Researcher: Which surface does this minibinder cover? The target is a DUF4382 domain-containing protein from Flavobacteriaceae.

Target sequence: MFLKKLMFSSILLCASLCCPEEDIEDCSLVNCVAVDNSIYITFVDNTSGENLITDGTYDATQIEIVDLDSNPVNFELQKDFENEDTLVVDLQNTTIGNQDYRILLGDTVSFNFTLTTFSGAGSICCGPYTGIDNASLTGIEGEFVNQGTLPIAITVFIL

Starting binder: QKKKSNVRIFQVQEGENLYLALFFKGDPIYSQFIVDKDGKIVKYNIPPLSREELKKNYEDLQKYLKEFDLSEEEKKIIKNILEFLKKKLEQ

Predicted complex (target, then binder):
Amino acid sequence: MFLKKLMFSSILLCASLCCPEEDIEDCSLVNCVAVDNSIYITFVDNTSGENLITDGTYDATQIEIVDLDSNPVNFELQKDFENEDTLVVDLQNTTIGNQDYRILLGDTVSFNFTLTTFSGAGSICCGPYTGIDNASLTGIEGEFVNQGTLPIAITVFIL
Amino acid sequence: QKKKSNVRIFQVQEGENLYLALFFKGDPIYSQFIVDKDGKIVKYNIPPLSREELKKNYEDLQKYLKEFDLSEEEKKIIKNILEFLKKKLEQ
């Protein structure tokens, strides 16, 4: 009786209450958004703050992105919500770890963006997220909207 | 010169739907919305925020709606997100 009571209580507590959040929700009812592993880049004049793609100083044919192996990296130009041009680099299925991209704008502007990422747990229903350990620009002035995960937003200041 | 805002909003067209990434100043991570062609929210993911952080985001997005020259379609999207945040504030 005593052994039976202890074993029954221990099993029930360990088995049934260990992970209530993970087992309770029906994931088909959870409205997950697809993981956004994008880099958003805005090019602005350092003095005026004008968007240099939107104002026509540069166009899409003047933008190149390559990785460390000199392979082309696909990107799109999208209008942000204020109708200003934004370079969008979709890192879907991104490699976790260190990444280095070289960005070329016109004949005279080049810079590197270095990103170190890791996989974060996320939730049972919505899965992992891509965390950021480090992000840096080399060869140009800029600032980040970096909140510890992808996506990351970068403003590049052109002299 | 571009107006100051506590919110940066990026978008990507995904077929008939529009993906939105909202960066609220001070939030731990970004907020995501997918809206359909009518501006209705069909999916979302927001960080776990305190009531005060949610209220700040609501107020910052209200300011964004008032200060930026948005199309009627864009205004509708922002108003729908504002209504969503208001509901979250009411729990």

Modeller: It covers a sheet face around target Y40 and A153, plus loops carrying V33, F81 and P151. All structures and binding effects here come from computed models of the complex, not from measurements.

Researcher: Each step is compared with the parent sequence, the best design so far. What does F23L do?

Modeller: Binder F23, on strand 2, rests against target V145, P151 and A153. With leucine, predicted affinity falls sharply. No reliable binding arrangement emerges, which suggests that this hydrophobic patch needs the broad phenyl ring.

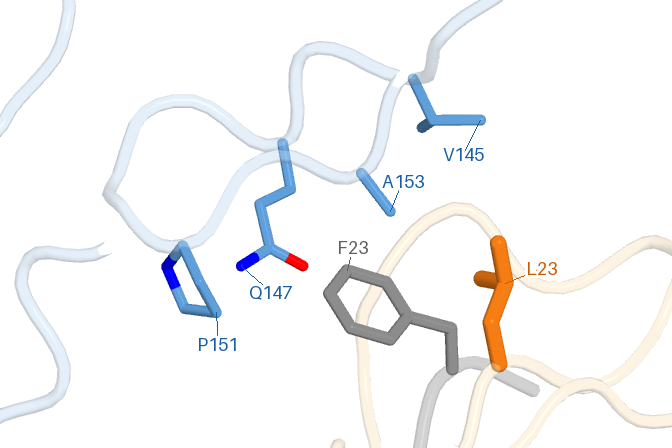
F23L beside target V145, P151 and A153, with the old side chain gray, the new one orange and target residues blue. Throughout, dashed lines are the polar contacts of just the one model drawn; some don't hold up in repeat predictions, and the text doesn't count them.

Researcher: And I29A, where a loop isoleucine grazes target Q147 and T149?

Modeller: Computed binding goes up, and A29 enters the parent sequence. Alanine touches the same residues just as lightly, so the contacts leave the gain unexplained.

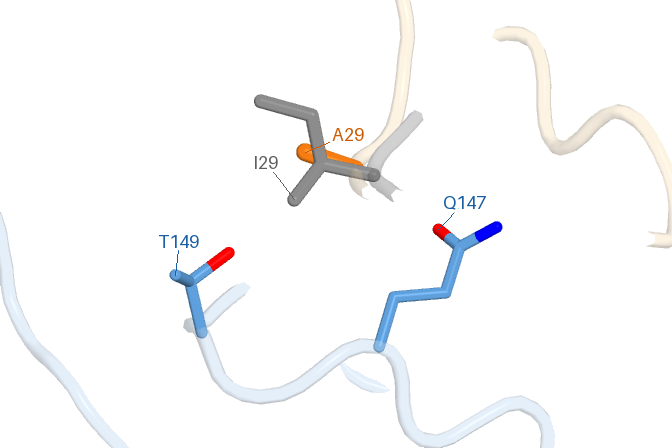
I29A near target Q147 and T149.

Researcher: In that binder loop, Y30 lies against target D36 and P151. How does Y30P fare?

Modeller: It is predicted to be beneficial and is kept. Proline retains the P151 contact, and binder P28 gains a backbone hydrogen bond with target G148, although binder Q32 loses its bond to target A34. Proline restricts the backbone and may hold the loop in a shape suited to pairing.

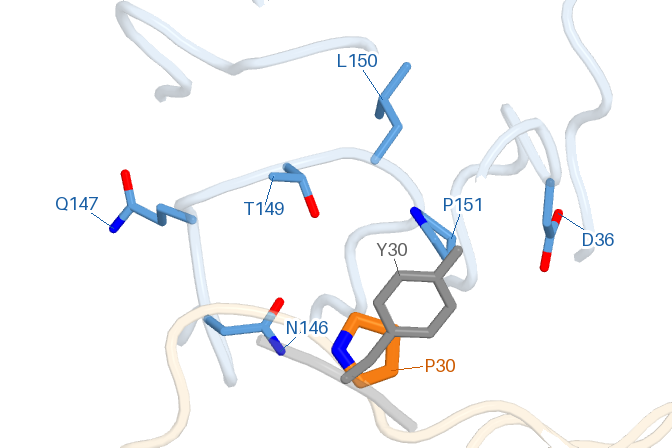
Y30P with target D36, Q147 and P151.

Researcher: What about Y64F in helix 1?

Modeller: Binder Y64 touches target F81 and E82 and hydrogen-bonds to E82. Predicted affinity falls, so tyrosine stays. Phenylalanine meets both residues but lacks the hydroxyl for that bond, the likely cost. Binder Q11 and L70 also lose contact with target D80 and F81, respectively.

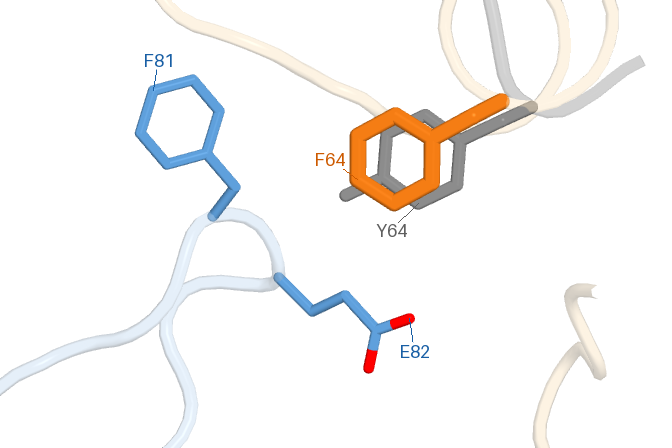
Y64F beside target F81 and E82.

Researcher: The next step combines I9Y, D27Q and E74N. Where do they sit?

Modeller: I9 on strand 1 and E74 on helix 2 both contact target F81, with I9 also pairing backbone to backbone. Loop residue D27 skims target N146. Computed binding goes down steeply, and none is kept. Y9 touches target D80 and F81, Q27 stays peripheral, and both Y9 and N74 hydrogen-bond to the F81 backbone. However, the original backbone pairing disappears, as does binder Y64's contact with F81. Crowding is plausible, but no single substitution can be blamed.

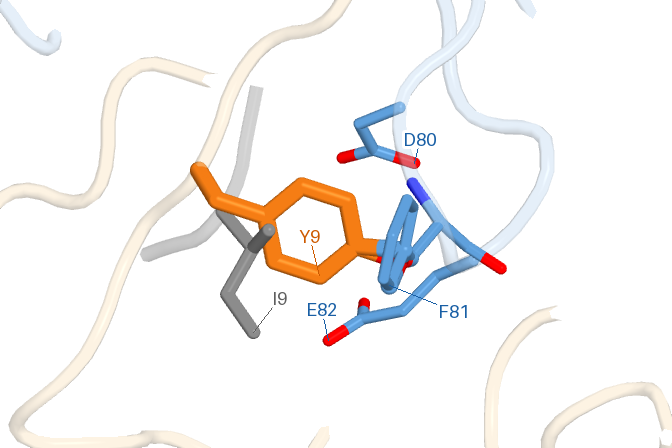
I9Y with target D80, F81 and E82.

Researcher: V12, on strand 1, hardly reaches target Y40 and Q78. What happens with V12K?

Modeller: Predicted affinity rises, and K12 is carried forward. Lysine lies along Y40 and Q78, forms a salt bridge with target D36 and hydrogen-bonds to target S38. Its length and charge probably engage polar partners that valine cannot. Binder K2 also gains a salt bridge with target E82.

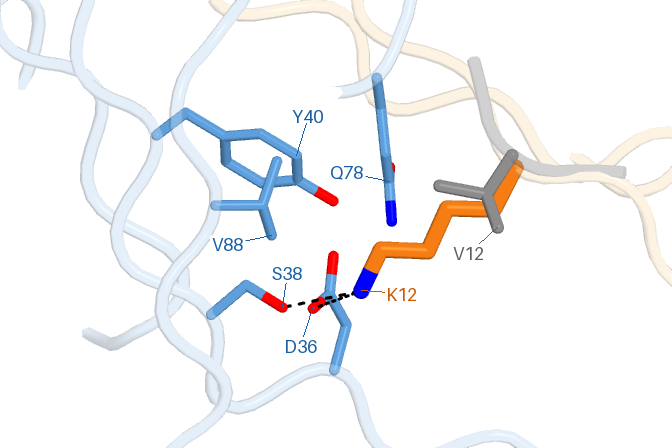
V12K among target D36, S38, Y40 and Q78.

Researcher: And its neighbor, with Q11R?

Modeller: Binder Q11 sits against target D80 and F81 and hydrogen-bonds to the D80 backbone. The substitution is predicted to be deleterious and is dropped. Arginine keeps only the F81 contact, so it seems to fit poorly against D80 despite their opposite charges.

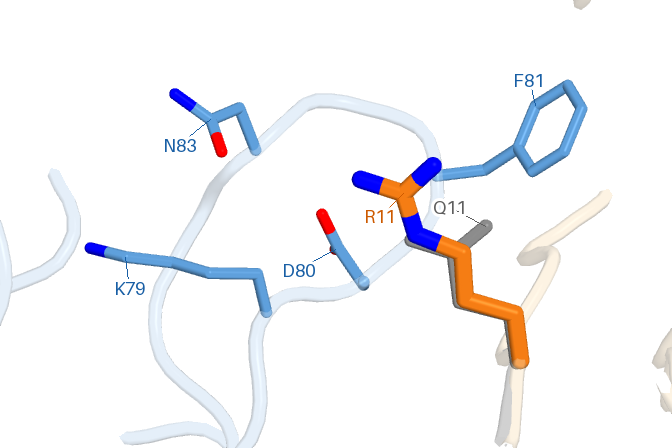
Q11R near target K79, D80 and F81.

Researcher: Binder F23 now contacts target Y40, V145, N146, P151, I152 and A153. What does F23Y do?

Modeller: It causes a large fall in predicted affinity, so phenylalanine remains. Tyrosine adds a hydrogen bond to the P151 backbone but loses Y40. Elsewhere, binder K43 gains contacts with target C32 and V33, while binder F10 and Q11 lose interactions with target D80. Accommodating a hydroxyl in this largely nonpolar site may shift the binder, costing more than the new bond returns.

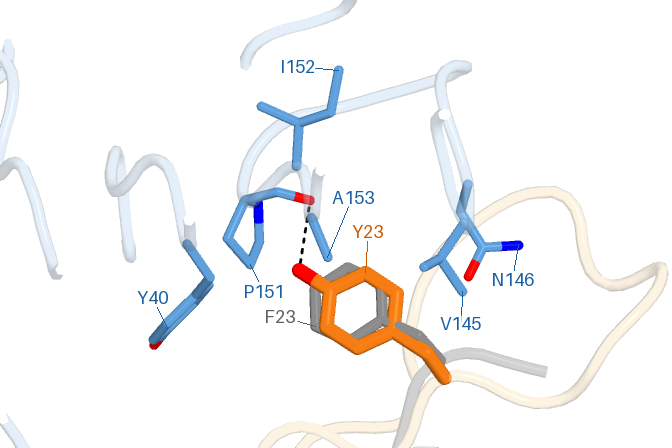
F23Y among target Y40, V145, P151 and A153.

Researcher: On strand 4, Y44 leans on target L29 and V30. How about Y44N?

Modeller: Computed binding is about the same, and the parent sequence stands. Asparagine only brushes target N31 and V33, while binder K43 gains a hydrogen bond to the backbone of target C32. The ring's contacts appear dispensable.

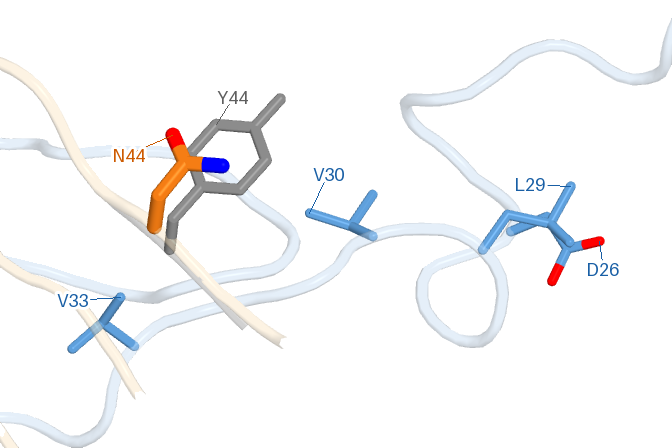
Y44N near target L29, V30 and V33.

Researcher: What of E14T, where the strand 1 glutamate just reaches target A34?

Modeller: That is predicted to be neutral and is not adopted. Threonine makes no lasting target contact, consistent with a peripheral position. Binder Q11 loses its hydrogen bond to target D80 without evident cost.

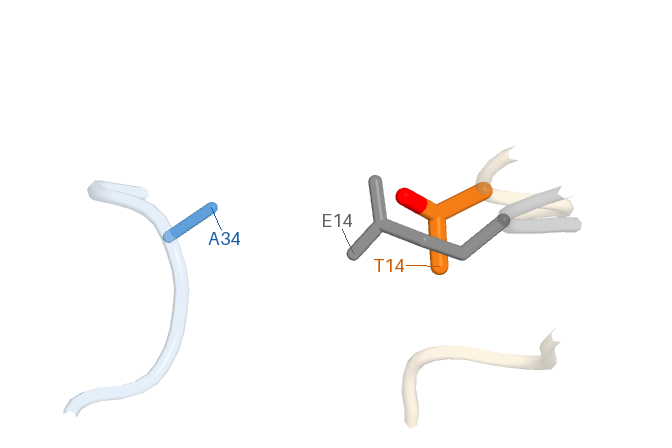
E14T near target A34.

Researcher: What does I9H do on its own?

Modeller: Binder I9 holds target F81 through both side chain and backbone. With histidine, computed binding goes far down, so isoleucine stays. H9 still touches F81, but the backbone pairing is gone. Binder K2, F10 and Q11 also lose interactions with target E82, A153 and D80, respectively. Since the I9Y variant loses the same pairing, branched, strand-favoring isoleucine may align this edge better than either ring.

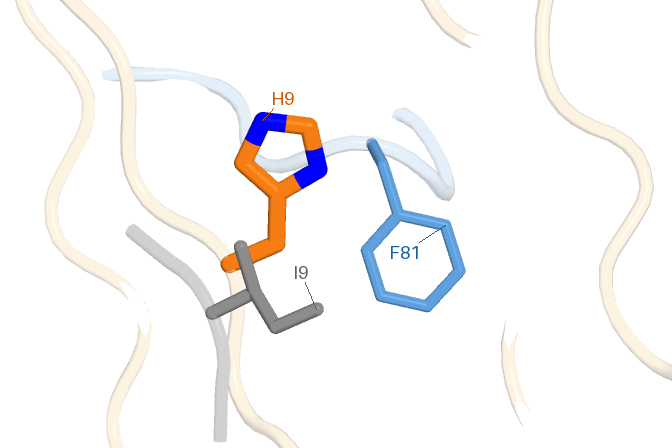
I9H beside target F81.

Researcher: Binder E74 also lies against target F81. What follows from E74F?

Modeller: Predicted affinity falls, and the substitution is set aside. The new ring meets F81, but binder Y64 loses its contact there and binder Q11 lets go of target D80. Another bulky ring probably displaces neighbors already fitted around this loop.

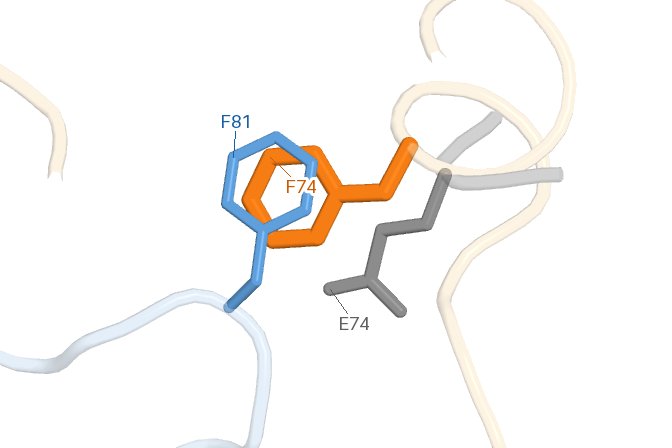
E74F beside target F81.

Researcher: How do L70Y, I77V and I78F fare together?

Modeller: Loop residue L70 lightly touches target F81, while I77 and I78 press against it from helix 2. The combination is predicted to be strongly deleterious and is discarded. Y70 and F78 contact F81, but V77 has no steady target contact and binder Y64 loses F81. The pocket around that ring is likely distorted, though the three effects cannot be separated.

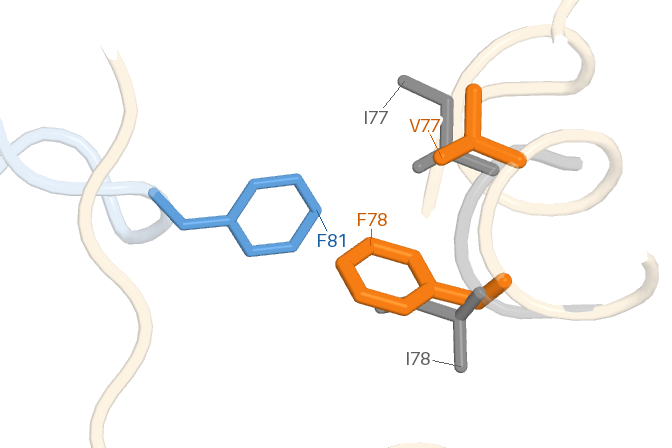
I78F and I77V around target F81.

Researcher: What if Y44K replaces the tyrosine lying on target L29 and V30?

Modeller: Predicted affinity holds roughly level, leaving the parent sequence unchanged. Lysine makes only glancing contacts with those residues and with target N31 and V33, again suggesting that close packing here adds little.

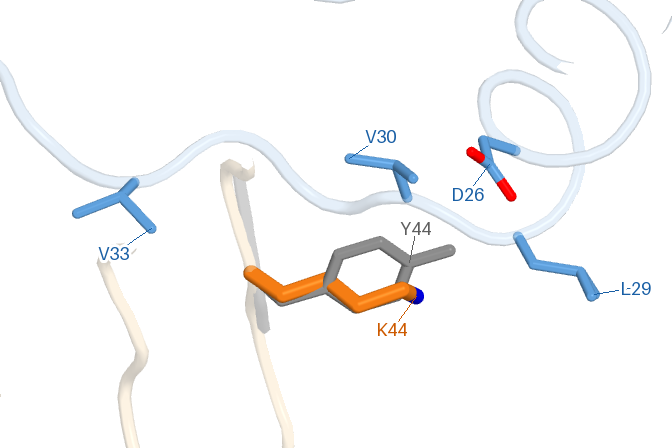
Y44K near target D26, L29, V30 and V33.

Researcher: And K2Y, in the binder's N-terminal loop?

Modeller: K2 pairs with the backbone of target S48, touches G49 and forms salt bridges with E82 and E84. Computed binding hardly moves, so lysine stays. Tyrosine instead meets target V44, G49, T155 and F157 and hydrogen-bonds to E143. The terminus may be trading one set of contacts for a comparable one.

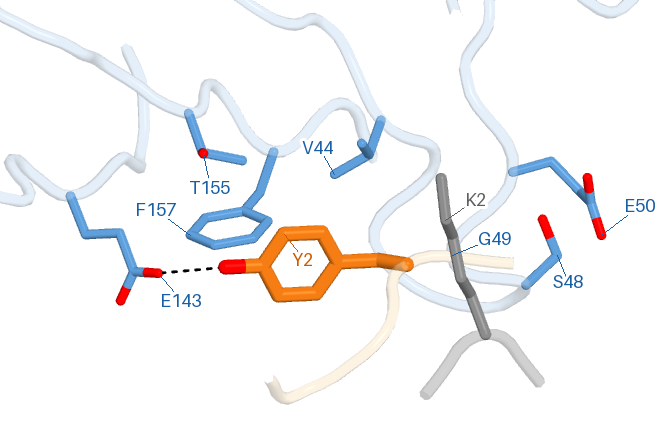
K2Y with target S48, G49, E143, T155 and F157.

Researcher: Y44D puts an acid in place of the ring contacting target L29 and V30. What is the result?

Modeller: It is predicted to be neutral and is not retained. Aspartate grazes target N31 and V33, and binder K43 bonds to the backbone of target C32. With an amide and both charges tolerated, position 44 looks permissive.

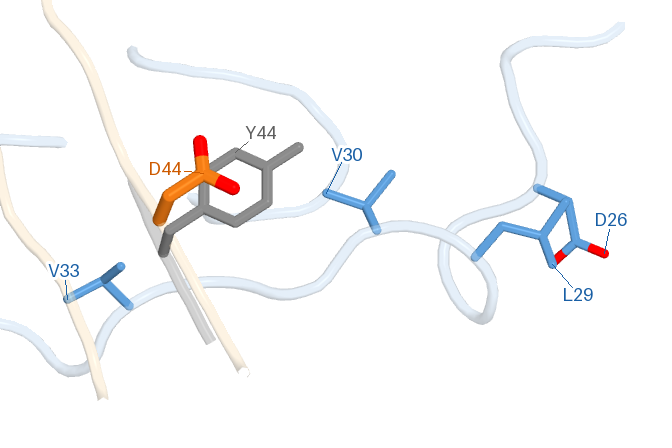
Y44D near target D26, L29, V30 and V33.

Researcher: What about R8M, F68K and E74K in one step?

Modeller: R8 on strand 1 hydrogen-bonds to target T42 and T155, loop residue F68 touches target E82, and E74 touches target F81. Computed binding goes up, and all three join the parent sequence. M8 gives up those hydrogen bonds, while K68 adds a salt bridge with E82 and K74 bonds to the F81 backbone. Positive charge plausibly suits this acidic target loop, but no substitution can take sole credit.

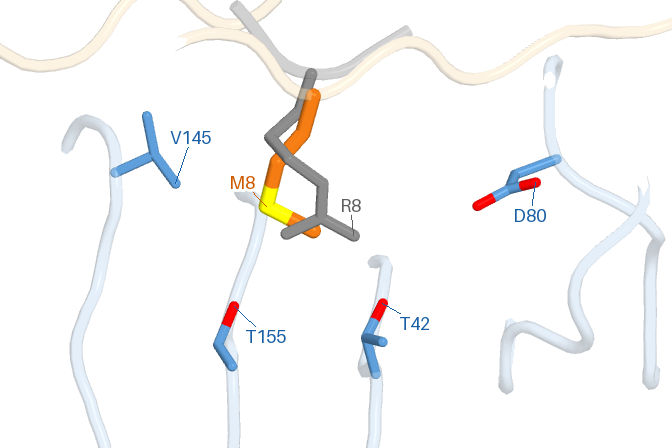
R8M near target T42, V145 and T155.

Researcher: Binder Q11 still contacts target D80 and F81 and bonds to the D80 backbone. What does Q11L do?

Modeller: Predicted affinity is essentially unchanged, and glutamine stays. Leucine cannot make that hydrogen bond but touches both residues. Arginine, in an earlier parent sequence, loses D80 altogether, so fit may matter more here than the bond.

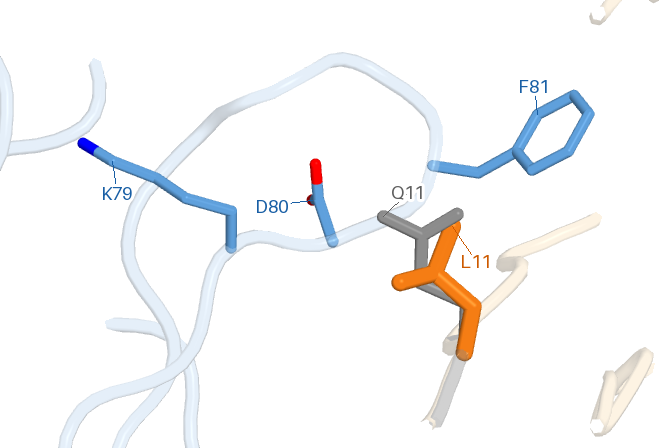
Q11L near target K79, D80 and F81.

Researcher: Which design ranks highest overall?

Modeller: The one carrying R8M, V12K, I29A, Y30P, F68K and E74K. Its predicted binding is far better than the starting binder's, and its interface is modelled with confidence.

Its sequence: QKKKSNVMIFQKQEGENLYLALFFKGDPAPSQFIVDKDGKIVKYNIPPLSREELKKNYEDLQKYLKEKDLSEEKKKIIKNILEFLKKKLEQ

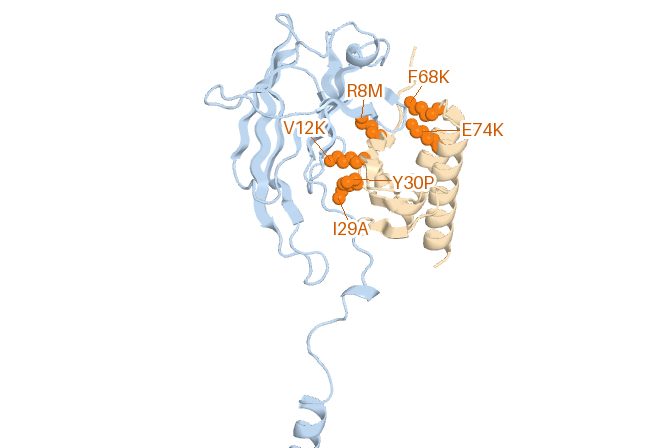
The whole final complex, with the target pale blue, the binder pale orange and side chains that differ from the start as orange spheres.

Researcher: What does this target want from a binder?

Modeller: The predictions favor two hydrophobic anchors. One is binder F23 on the patch around target V145, P151 and A153. The other is a pocket for target F81, lined by binder I9, L20, Y64, L70, I77 and I78, with I9 also pairing through its backbone.

Around these, they favor lysine at 12 for target D36 and S38, tyrosine's hydroxyl at 64 for target E82, and alanine and proline at 29 and 30. Lysines at 68 and 74 are favored as a set with M8. Binder positions 2, 14 and 44 tolerate the substitutions tried, and 11 accepts glutamine or leucine. The predictions argue against leucine or tyrosine at 23, histidine at 9, arginine at 11, and extra aromatic bulk around target F81.